Mutational analysis of a nanobody designed against IscX

The target is the FeS assembly protein IscX.

Target sequence: MNHFEPPIKWSDHEDIAMALYEKFGDDFSEAKIYRIRFTELLEWVLSLPNFEGTREQSTEGHLEQIQAKWVYEWRDNQ

Starting nanobody, numbered sequentially along the chain: EVQLLESGGGEVQPGGSLRLSCAASGFTFSDEPMSWYRQAPGKQREWVSTISKSGSTVYAESVKGRFTISRDNAKNTLYLQMSSLRAEDTAVYYCAKIVDSDYDLSEEDRYYWGQGTLVTVKP

Here is the predicted structure of the unmutated complex.
Amino acid sequence: MNHFEPPIKWSDHEDIAMALYEKFGDDFSEAKIYRIRFTELLEWVLSLPNFEGTREQSTEGHLEQIQAKWVYEWRDNQ
Amino acid sequence: EVQLLESGGGEVQPGGSLRLSCAASGFTFSDEPMSWYRQAPGKQREWVSTISKSGSTVYAESVKGRFTISRDNAKNTLYLQMSSLRAEDTAVYYCAKIVDSDYDLSEEDRYYWGQGTLVTVKP
């Protein structure tokens, strides 16, 4: 049984998006995901278990990619 | 129409506790994530906590371990239990529901907001 989960970093946009989708499911459809404020999304990413990035390492580019990957994750599960 | 009505604010000593409530109407409350925000005098509005429709929660680092968000879908009510209150928690607290739109909006237009309830932590 494999319980090891490698740490998630800011560059791991797909893993972050999967974690957010797992946490929120259908609460956030495509339109709602794009409405999440970057200041709020930053805090949501920092709160994920196994996330090892810091607030200072965040960028708008990371957050934009995370939203896009989260939309794809949501779409794949419809 | 979406209406959000906060209550439960007041004055409290440091280390004290308050419970905020938000009565929601005009949408299917049980289908929506809900959030609390706060705005201290002279500062921008700051995210505090979000709860999913299923009860999953996230918190801003500054309140983690001290605040608990919860919801009662039968009563269409969102709660924020605040404990170990500090002077920096003094703010107007807002209940928020995210707007469902495809276009970029200003920060204030991304959510439906209540009128707010004032929490004052005395020095």
């Amino acid at each position: 049984m494999n319980h090891f989960e490698p740490p998630i970093k800011w560059s791991d946009h797909e893993d972050i998006a999967m974690a957010l989708y797992e946490k929120f499911g259908d609460d956030f459809s495509e339109a709602k995901i794009y409405r999440i404020r970057f200041t709020e999304l930053l805090e949501w990413v920092l709160s994920l278990p196994n996330f090892e990035g810091t607030r200072e390492q965040s960028t708008e580019g990371h957050l934009e990619q995370i939203q896009a990957k989260w939309v794809y994750e949501w779409r794949d599960n419809q | 129409e979406v209406q959000l009505l906060e209550s439960g604010g007041g004055e409290v000593q440091p280390g004290g506790s308050l419970r905020l409530s938000c009565a929601a109407s005009g949408f299917t409350f049980s289908d929506e994530p809900m959030s609390w925000y706060r705005q201290a005098p002279g500062k921008q509005r700051e995210w505090v906590s979000t709860i999913s429709k299923s009860g999953s929660t996230v918190y801003a680092e500054s309140v983690k371990g001290r605040f608990t968000i919860s919801r009662d879908n039968a009563k269409n009510t969102l709660y924020l239990q605040m404990s170990s209150l500090r002077a920096e928690d003094t703010a107007v607290y807002y209940c928020a529901k995210i707007v469902d739109s495809d276009y970029d909006l200003s920060e204030e237009d991304r959510y439906y907001w209540g009128q707010g309830t004032l929490v004052t932590v005395k020095p």

All structures and binding effects described here are predicted by computation, and none has been measured.

Once R110W is introduced, the binder is predicted to bind the target more tightly. R110, in CDR3, lies against target R35, whereas the tryptophan reaches both R35 and R37 of the target. Binder V99 and Y111 also gain hydrogen bonds to target R35. An aromatic ring probably suits this basic patch because it offers the arginines a flat surface without repelling them. This variant becomes the parent, the design on which further mutations are made.

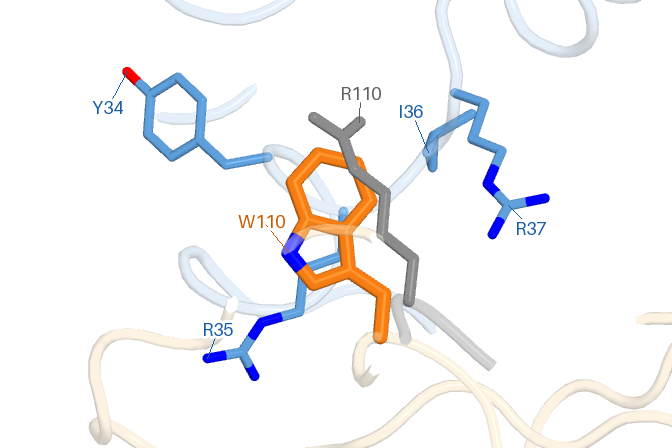
R110W beside target Y34, R35, I36 and R37, with the old side chain in gray, the new one in orange and target residues in blue. These views use one predicted model apiece and draw its polar contacts as dashes; some don't hold up in repeat predictions, and the text doesn't count them.

Grafting E32Y, S56Q and E107D onto the parent loosens its predicted grip on the target. In CDR1, Y32 gives up the salt bridge to target K32, and in CDR3 the shorter D107 only grazes target R37, its former salt-bridge partner. Q56 in CDR2 still rests against target K23 but no longer hydrogen bonds to its backbone. Any of these losses could contribute, and the parent is retained.

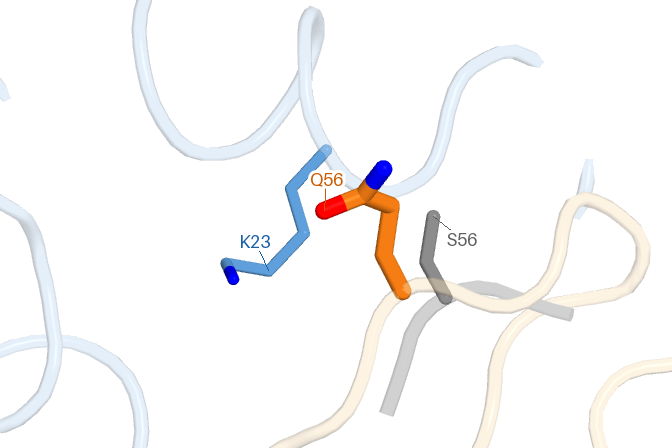
S56Q beside target K23.

Carrying S52N and K53Y, the binder is severely impaired in predicted binding relative to the parent. These CDR2 residues originally sit against target F24 and D27, respectively. The variant cannot be placed reliably on the target, so its contacts are unknown, although crowding at the small S52 is one possibility. Neither mutation is kept.

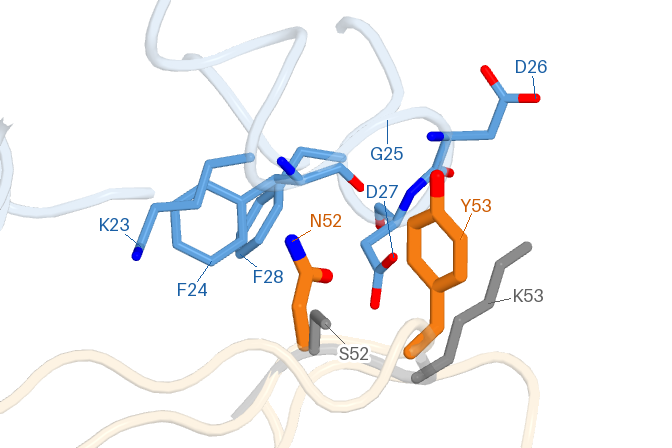
S52N and K53Y overlaid on the parent's pose, near target K23 through F28.

With P33A, I98N and Y111H in place, the binder is expected to bind far more loosely. In the parent, P33 of CDR1 touches target D27 and F28, while in CDR3 I98 meets target K32 and R35, and Y111 spans target R35, R37 and E40. No dependable complex emerges for the variant, which is discarded. All three replacements reduce nonpolar surface, a plausible shared cause.

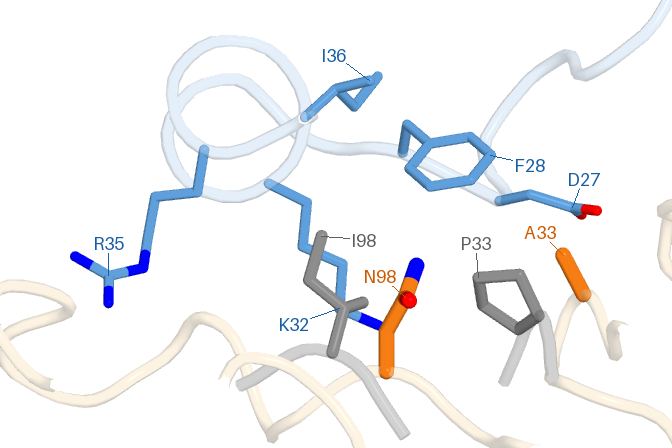
P33A and I98N with target D27, F28, K32, R35 and I36.

Adding S35R and S56K to the parent greatly improves its modelled grip. Binder S35, in CDR1, has no lasting contact, but arginine reaches target E40 and forms a salt bridge. Binder W47 and T50 also gain hydrogen bonds to that glutamate. In CDR2, K56 trades a hydrogen bond to the backbone of target K23 for a salt bridge with target D27, and lies along target K23 and F24. Long, basic side chains appear well matched to these acidic sites, and both mutations pass into the new parent.

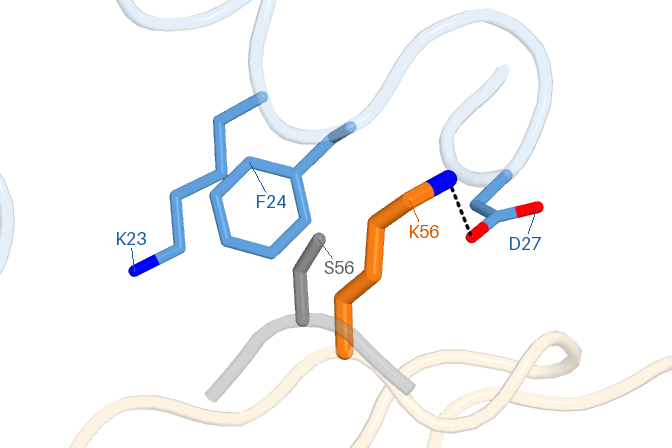
S56K with target K23, F24 and D27.

Bearing V99T, the binder is predicted to bind less well than the parent. This CDR3 position bonds to target R35 through its backbone, and threonine preserves that bond. Nearby, however, binder I98 leaves target K32, E107 loses its salt bridge to target R37, and Y111 switches its hydrogen bond from target R35 to E40. The polar substitution may act indirectly by shifting the loop, and valine stays.

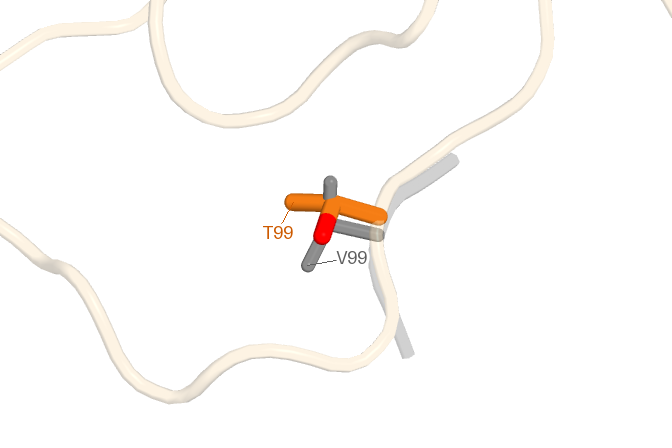
V99T, with no target residue close enough to be drawn.

Once S52N and V58Y are made in CDR2, computed binding is much weaker. The parent's S52 nestles among target F24, D27 and F28 and hydrogen bonds to the aspartate, while V58 lies against target W44. The variant has no well-defined binding position and is dropped. Both variants containing S52N fare badly, which suggests limited room there, but neither isolates it.

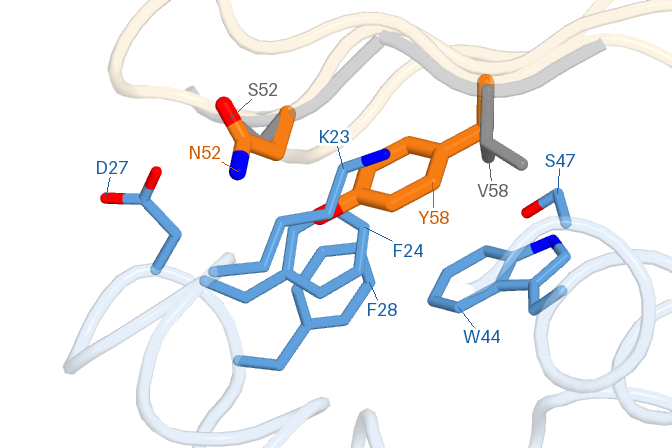
S52N and V58Y overlaid on the parent's pose, near target F24, D27, F28 and W44.

Introducing R35S, K56N and Y103E weakens the parent's predicted hold. The salt bridges from binder R35 to target E40 and from K56 to target D27 disappear, although N56 hydrogen bonds to the backbone of target K23. In CDR3, E103 keeps the backbone bond that tyrosine makes to target R35. Lost charge pairing is the likeliest explanation, and the parent stands.

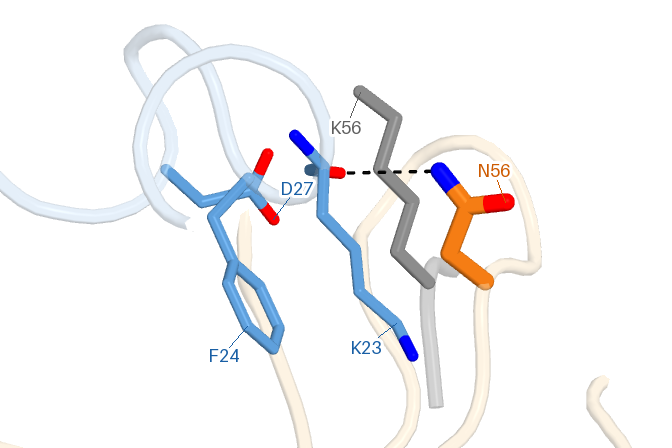
K56N with target K23, F24 and D27.

Carrying K56G and W110L, the binder falls below the parent in modelled binding. Glycine has no side chain to pair with target D27 and only brushes target F24. L110 stays against target R37 but no longer covers target R35 as tryptophan does. Both mutations shrink a contacting side chain, so either may be responsible, and neither is retained.

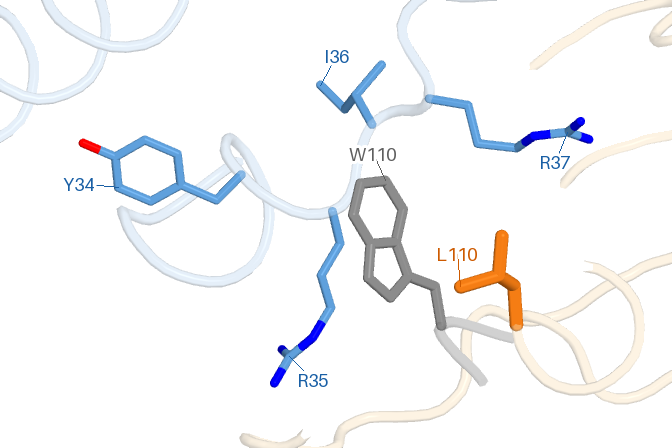
W110L with target Y34, R35, I36 and R37.

When the binder takes on R35W, it is predicted to bind more loosely. Tryptophan contacts target F28 and hydrogen bonds to target E40, but cannot replace the salt bridge with that residue. Binder K56 also loses its bridge to target D27. This single mutation suggests that charge matters more than bulk at binder position 35, where arginine is kept.

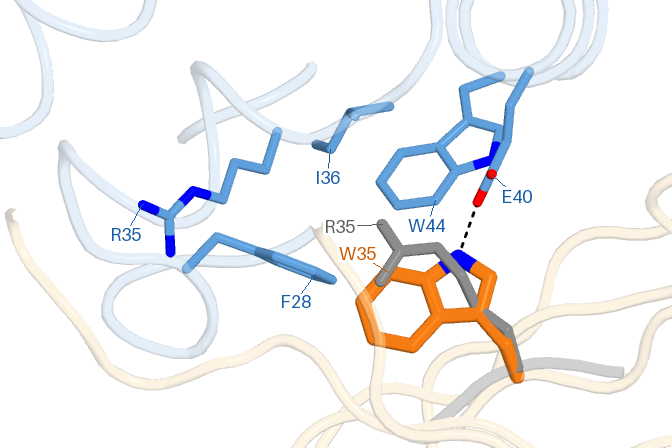
Binder R35W with target F28, R35, I36, E40 and W44.

Grafting R35N and Y111K onto the parent sharply loosens its computed grip. Binder N35 makes no persistent contact, and W47 and T50 lose their hydrogen bonds to target E40. K111 forms its own salt bridge with that glutamate but abandons the tyrosine's contacts with target R35 and R37. Supplying the charge from CDR3 apparently does not compensate, and the variant is set aside.

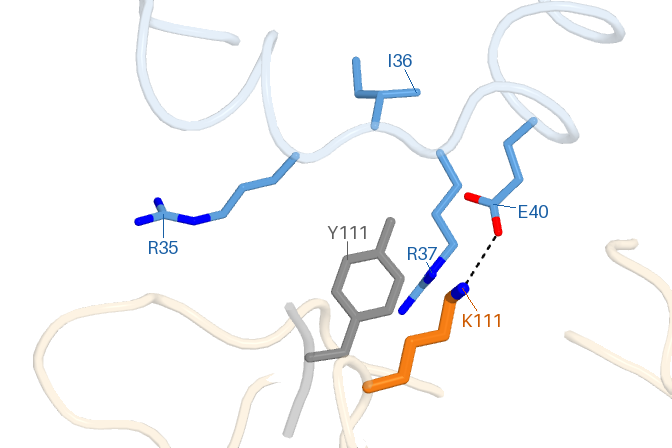
Y111K with target R35, I36, R37 and E40.

With V99A and L105I in CDR3, the binder is impaired in predicted binding. A99 retains the backbone bond to target R35, while I105 loses leucine's marginal contact with it. Binder D102 gains a salt bridge to that arginine, but the backbone bonds from S101 and Y103 to target R35, and from E107 to target R37, are lost. The loop seems to settle less favorably, and the parent is unchanged.

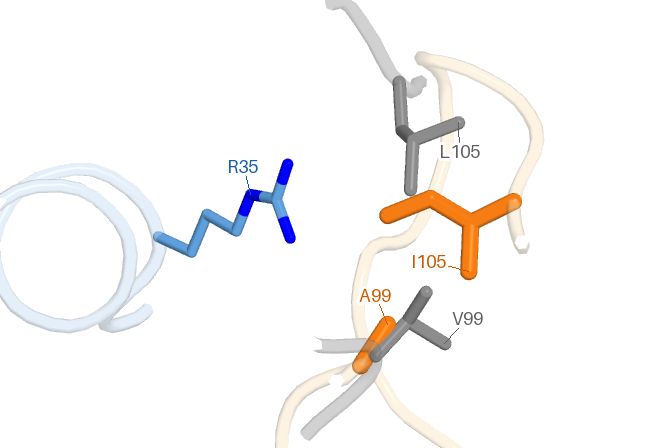
V99A and L105I beside target R35.

Once L105Y is introduced, the binder is expected to hold the target more loosely. Leucine only skims target R35, and tyrosine finds no stable partner. The direct contacts explain little, though the accompanying loss of the salt bridge between binder E107 and target R37 suggests an effect on CDR3 shape. Leucine is retained.

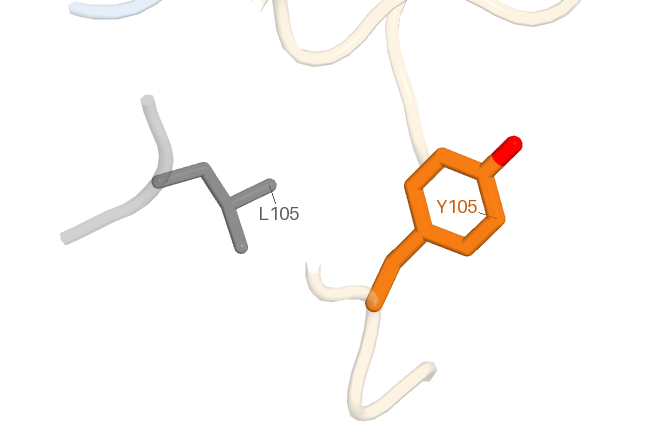
L105Y, with the parent overlaid on the variant's pose and no target residue close enough to be drawn.

Placing P33Y, K56T and V58Y on the parent greatly weakens its predicted grip. In the parent, P33 contacts target F28 and K32, K56 pairs with target D27, and V58 meets target W44. The variant's placement is too uncertain to assign contacts. The tyrosines may overfill closely fitted sites, and threonine cannot form a salt bridge. None of the three is carried forward.

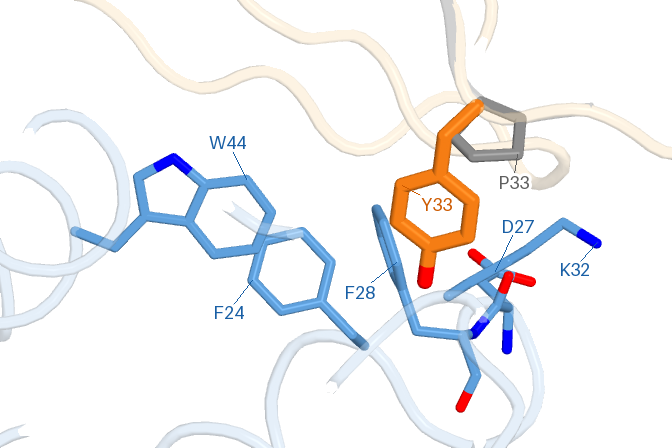
P33Y overlaid on the parent's pose, near target F24, D27, F28, K32 and W44.

Carrying K53S, K56S and W110L, the binder is modelled to bind much less well than the parent. S53 hydrogen bonds to target D27, but that aspartate loses its salt bridge with binder K56 and its contacts with binder S52. S56 bonds to the backbone of target K23, and L110 touches target R35 but not R37. The new hydrogen bonds seem a poor exchange for charge pairing and aromatic coverage, and the variant is dropped.

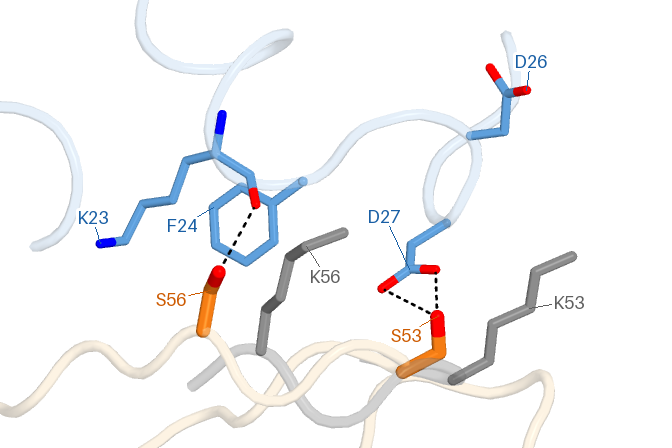
K53S and K56S with target K23, F24, D26 and D27.

With I98F and Y103S installed in CDR3, predicted binding is far looser. I98 lies against target K32 and R35, whereas phenylalanine contacts target D27 instead. S103 lacks the backbone bond to target R35, and binder K56 parts from target K23 and D27. Changes reaching as far as CDR2 suggest that the binder shifts, perhaps to accommodate the ring. The parent is kept.

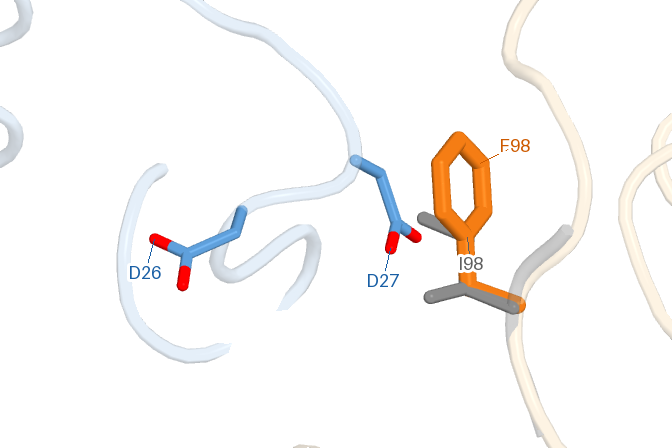
I98F near target D26 and D27, with the parent overlaid on the variant's pose.

Adding S52Y and D102L to the parent severely loosens its computed hold. D102, in CDR3, has only a glancing contact with target R35, whereas S52 fits closely against target F24, D27 and F28. No trustworthy arrangement is found for the variant, and it is discarded. A clash at binder position 52 would agree with the S52N variants, although D102L may contribute.

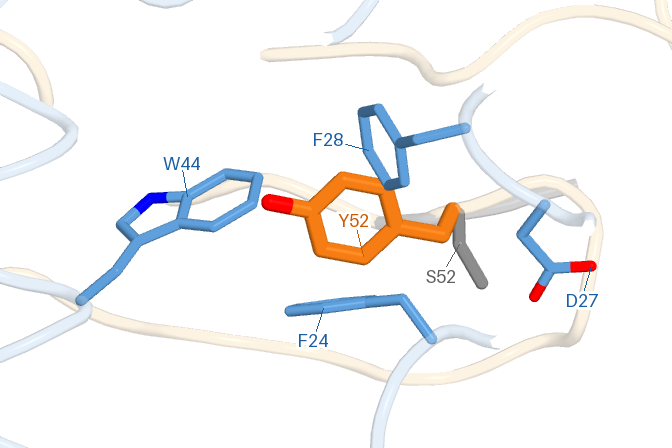
S52Y overlaid on the parent's pose, near target F24, D27, F28 and W44.

Bearing T50Y and S101N, the binder is strongly impaired in predicted binding. In CDR2, Y50 touches target F24, F28 and W44 but forfeits threonine's hydrogen bond to target E40, and binder P33 loses contact with target F28 and K32. In CDR3, N101 keeps its backbone bond to target R35 and adds a side-chain bond. The tyrosine may gain its contacts by displacing CDR1. Neither mutation is kept.

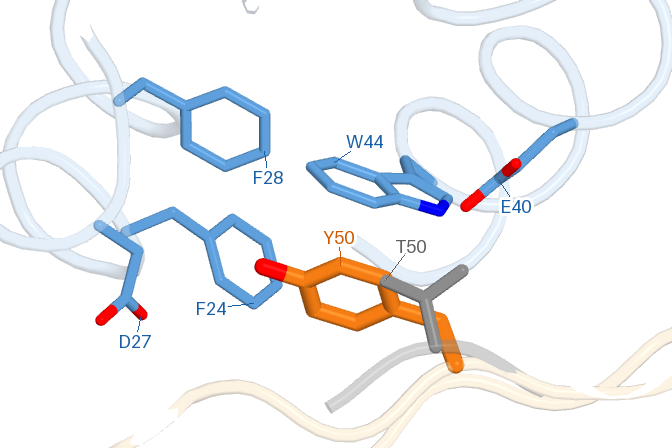
T50Y with target F24, D27, F28, E40 and W44.

Once E32D, Y103E and D104G are introduced, the binder is predicted to bind more tightly. The shorter D32 loses the salt bridge to target K32 and scarcely reaches it. E103 keeps the backbone bond to target R35, and its CDR3 neighbor at 104 has no sustained contact before or after. These contacts do not explain the gain, although a glutamate near the basic patch or a more flexible loop could help. All three mutations are carried forward.

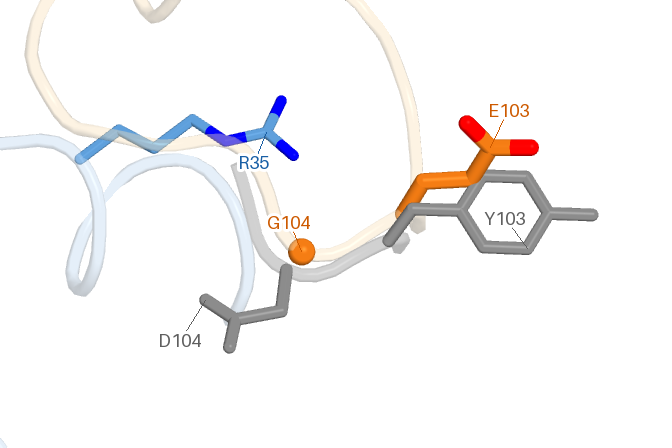
Y103E and D104G beside target R35.

The best design overall combines E32D, S35R, S56K, Y103E, D104G and R110W. It is predicted to bind far better than the starting nanobody, and its interface is modelled with confidence.

Final sequence: EVQLLESGGGEVQPGGSLRLSCAASGFTFSDDPMRWYRQAPGKQREWVSTISKSGKTVYAESVKGRFTISRDNAKNTLYLQMSSLRAEDTAVYYCAKIVDSDEGLSEEDWYYWGQGTLVTVKP

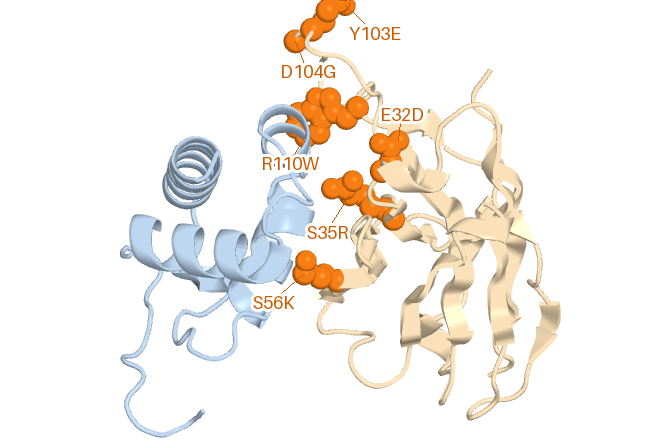
The whole final complex, with the target in pale blue, the binder in pale orange and side chains that differ from the start as orange spheres.

Against IscX, the predictions favor long, basic side chains opposite the acidic sites, with binder R35 pairing with target E40 and binder K56 with target D27. Around target R35 and R37, they favor aromatic rings at binder positions 110 and 111, a glutamate at 107, and a CDR3 shape that lets the backbone at 99, 101 and 103 bond to target R35. Compact binder residues P33, T50, S52 and V58, together with framework W47, cover the aromatic surface formed by target F24, F28 and W44, while the aliphatic binder I98 rests against target K32 and R35.

The predictions disfavor larger side chains at binder positions 33, 50, 52, 58 and 98, although that evidence comes entirely from combined mutations. They also disfavor removing the positive charge at binder position 35 or 56, and replacing V99 or L105, whose side chains make little direct contact but may hold CDR3 in shape.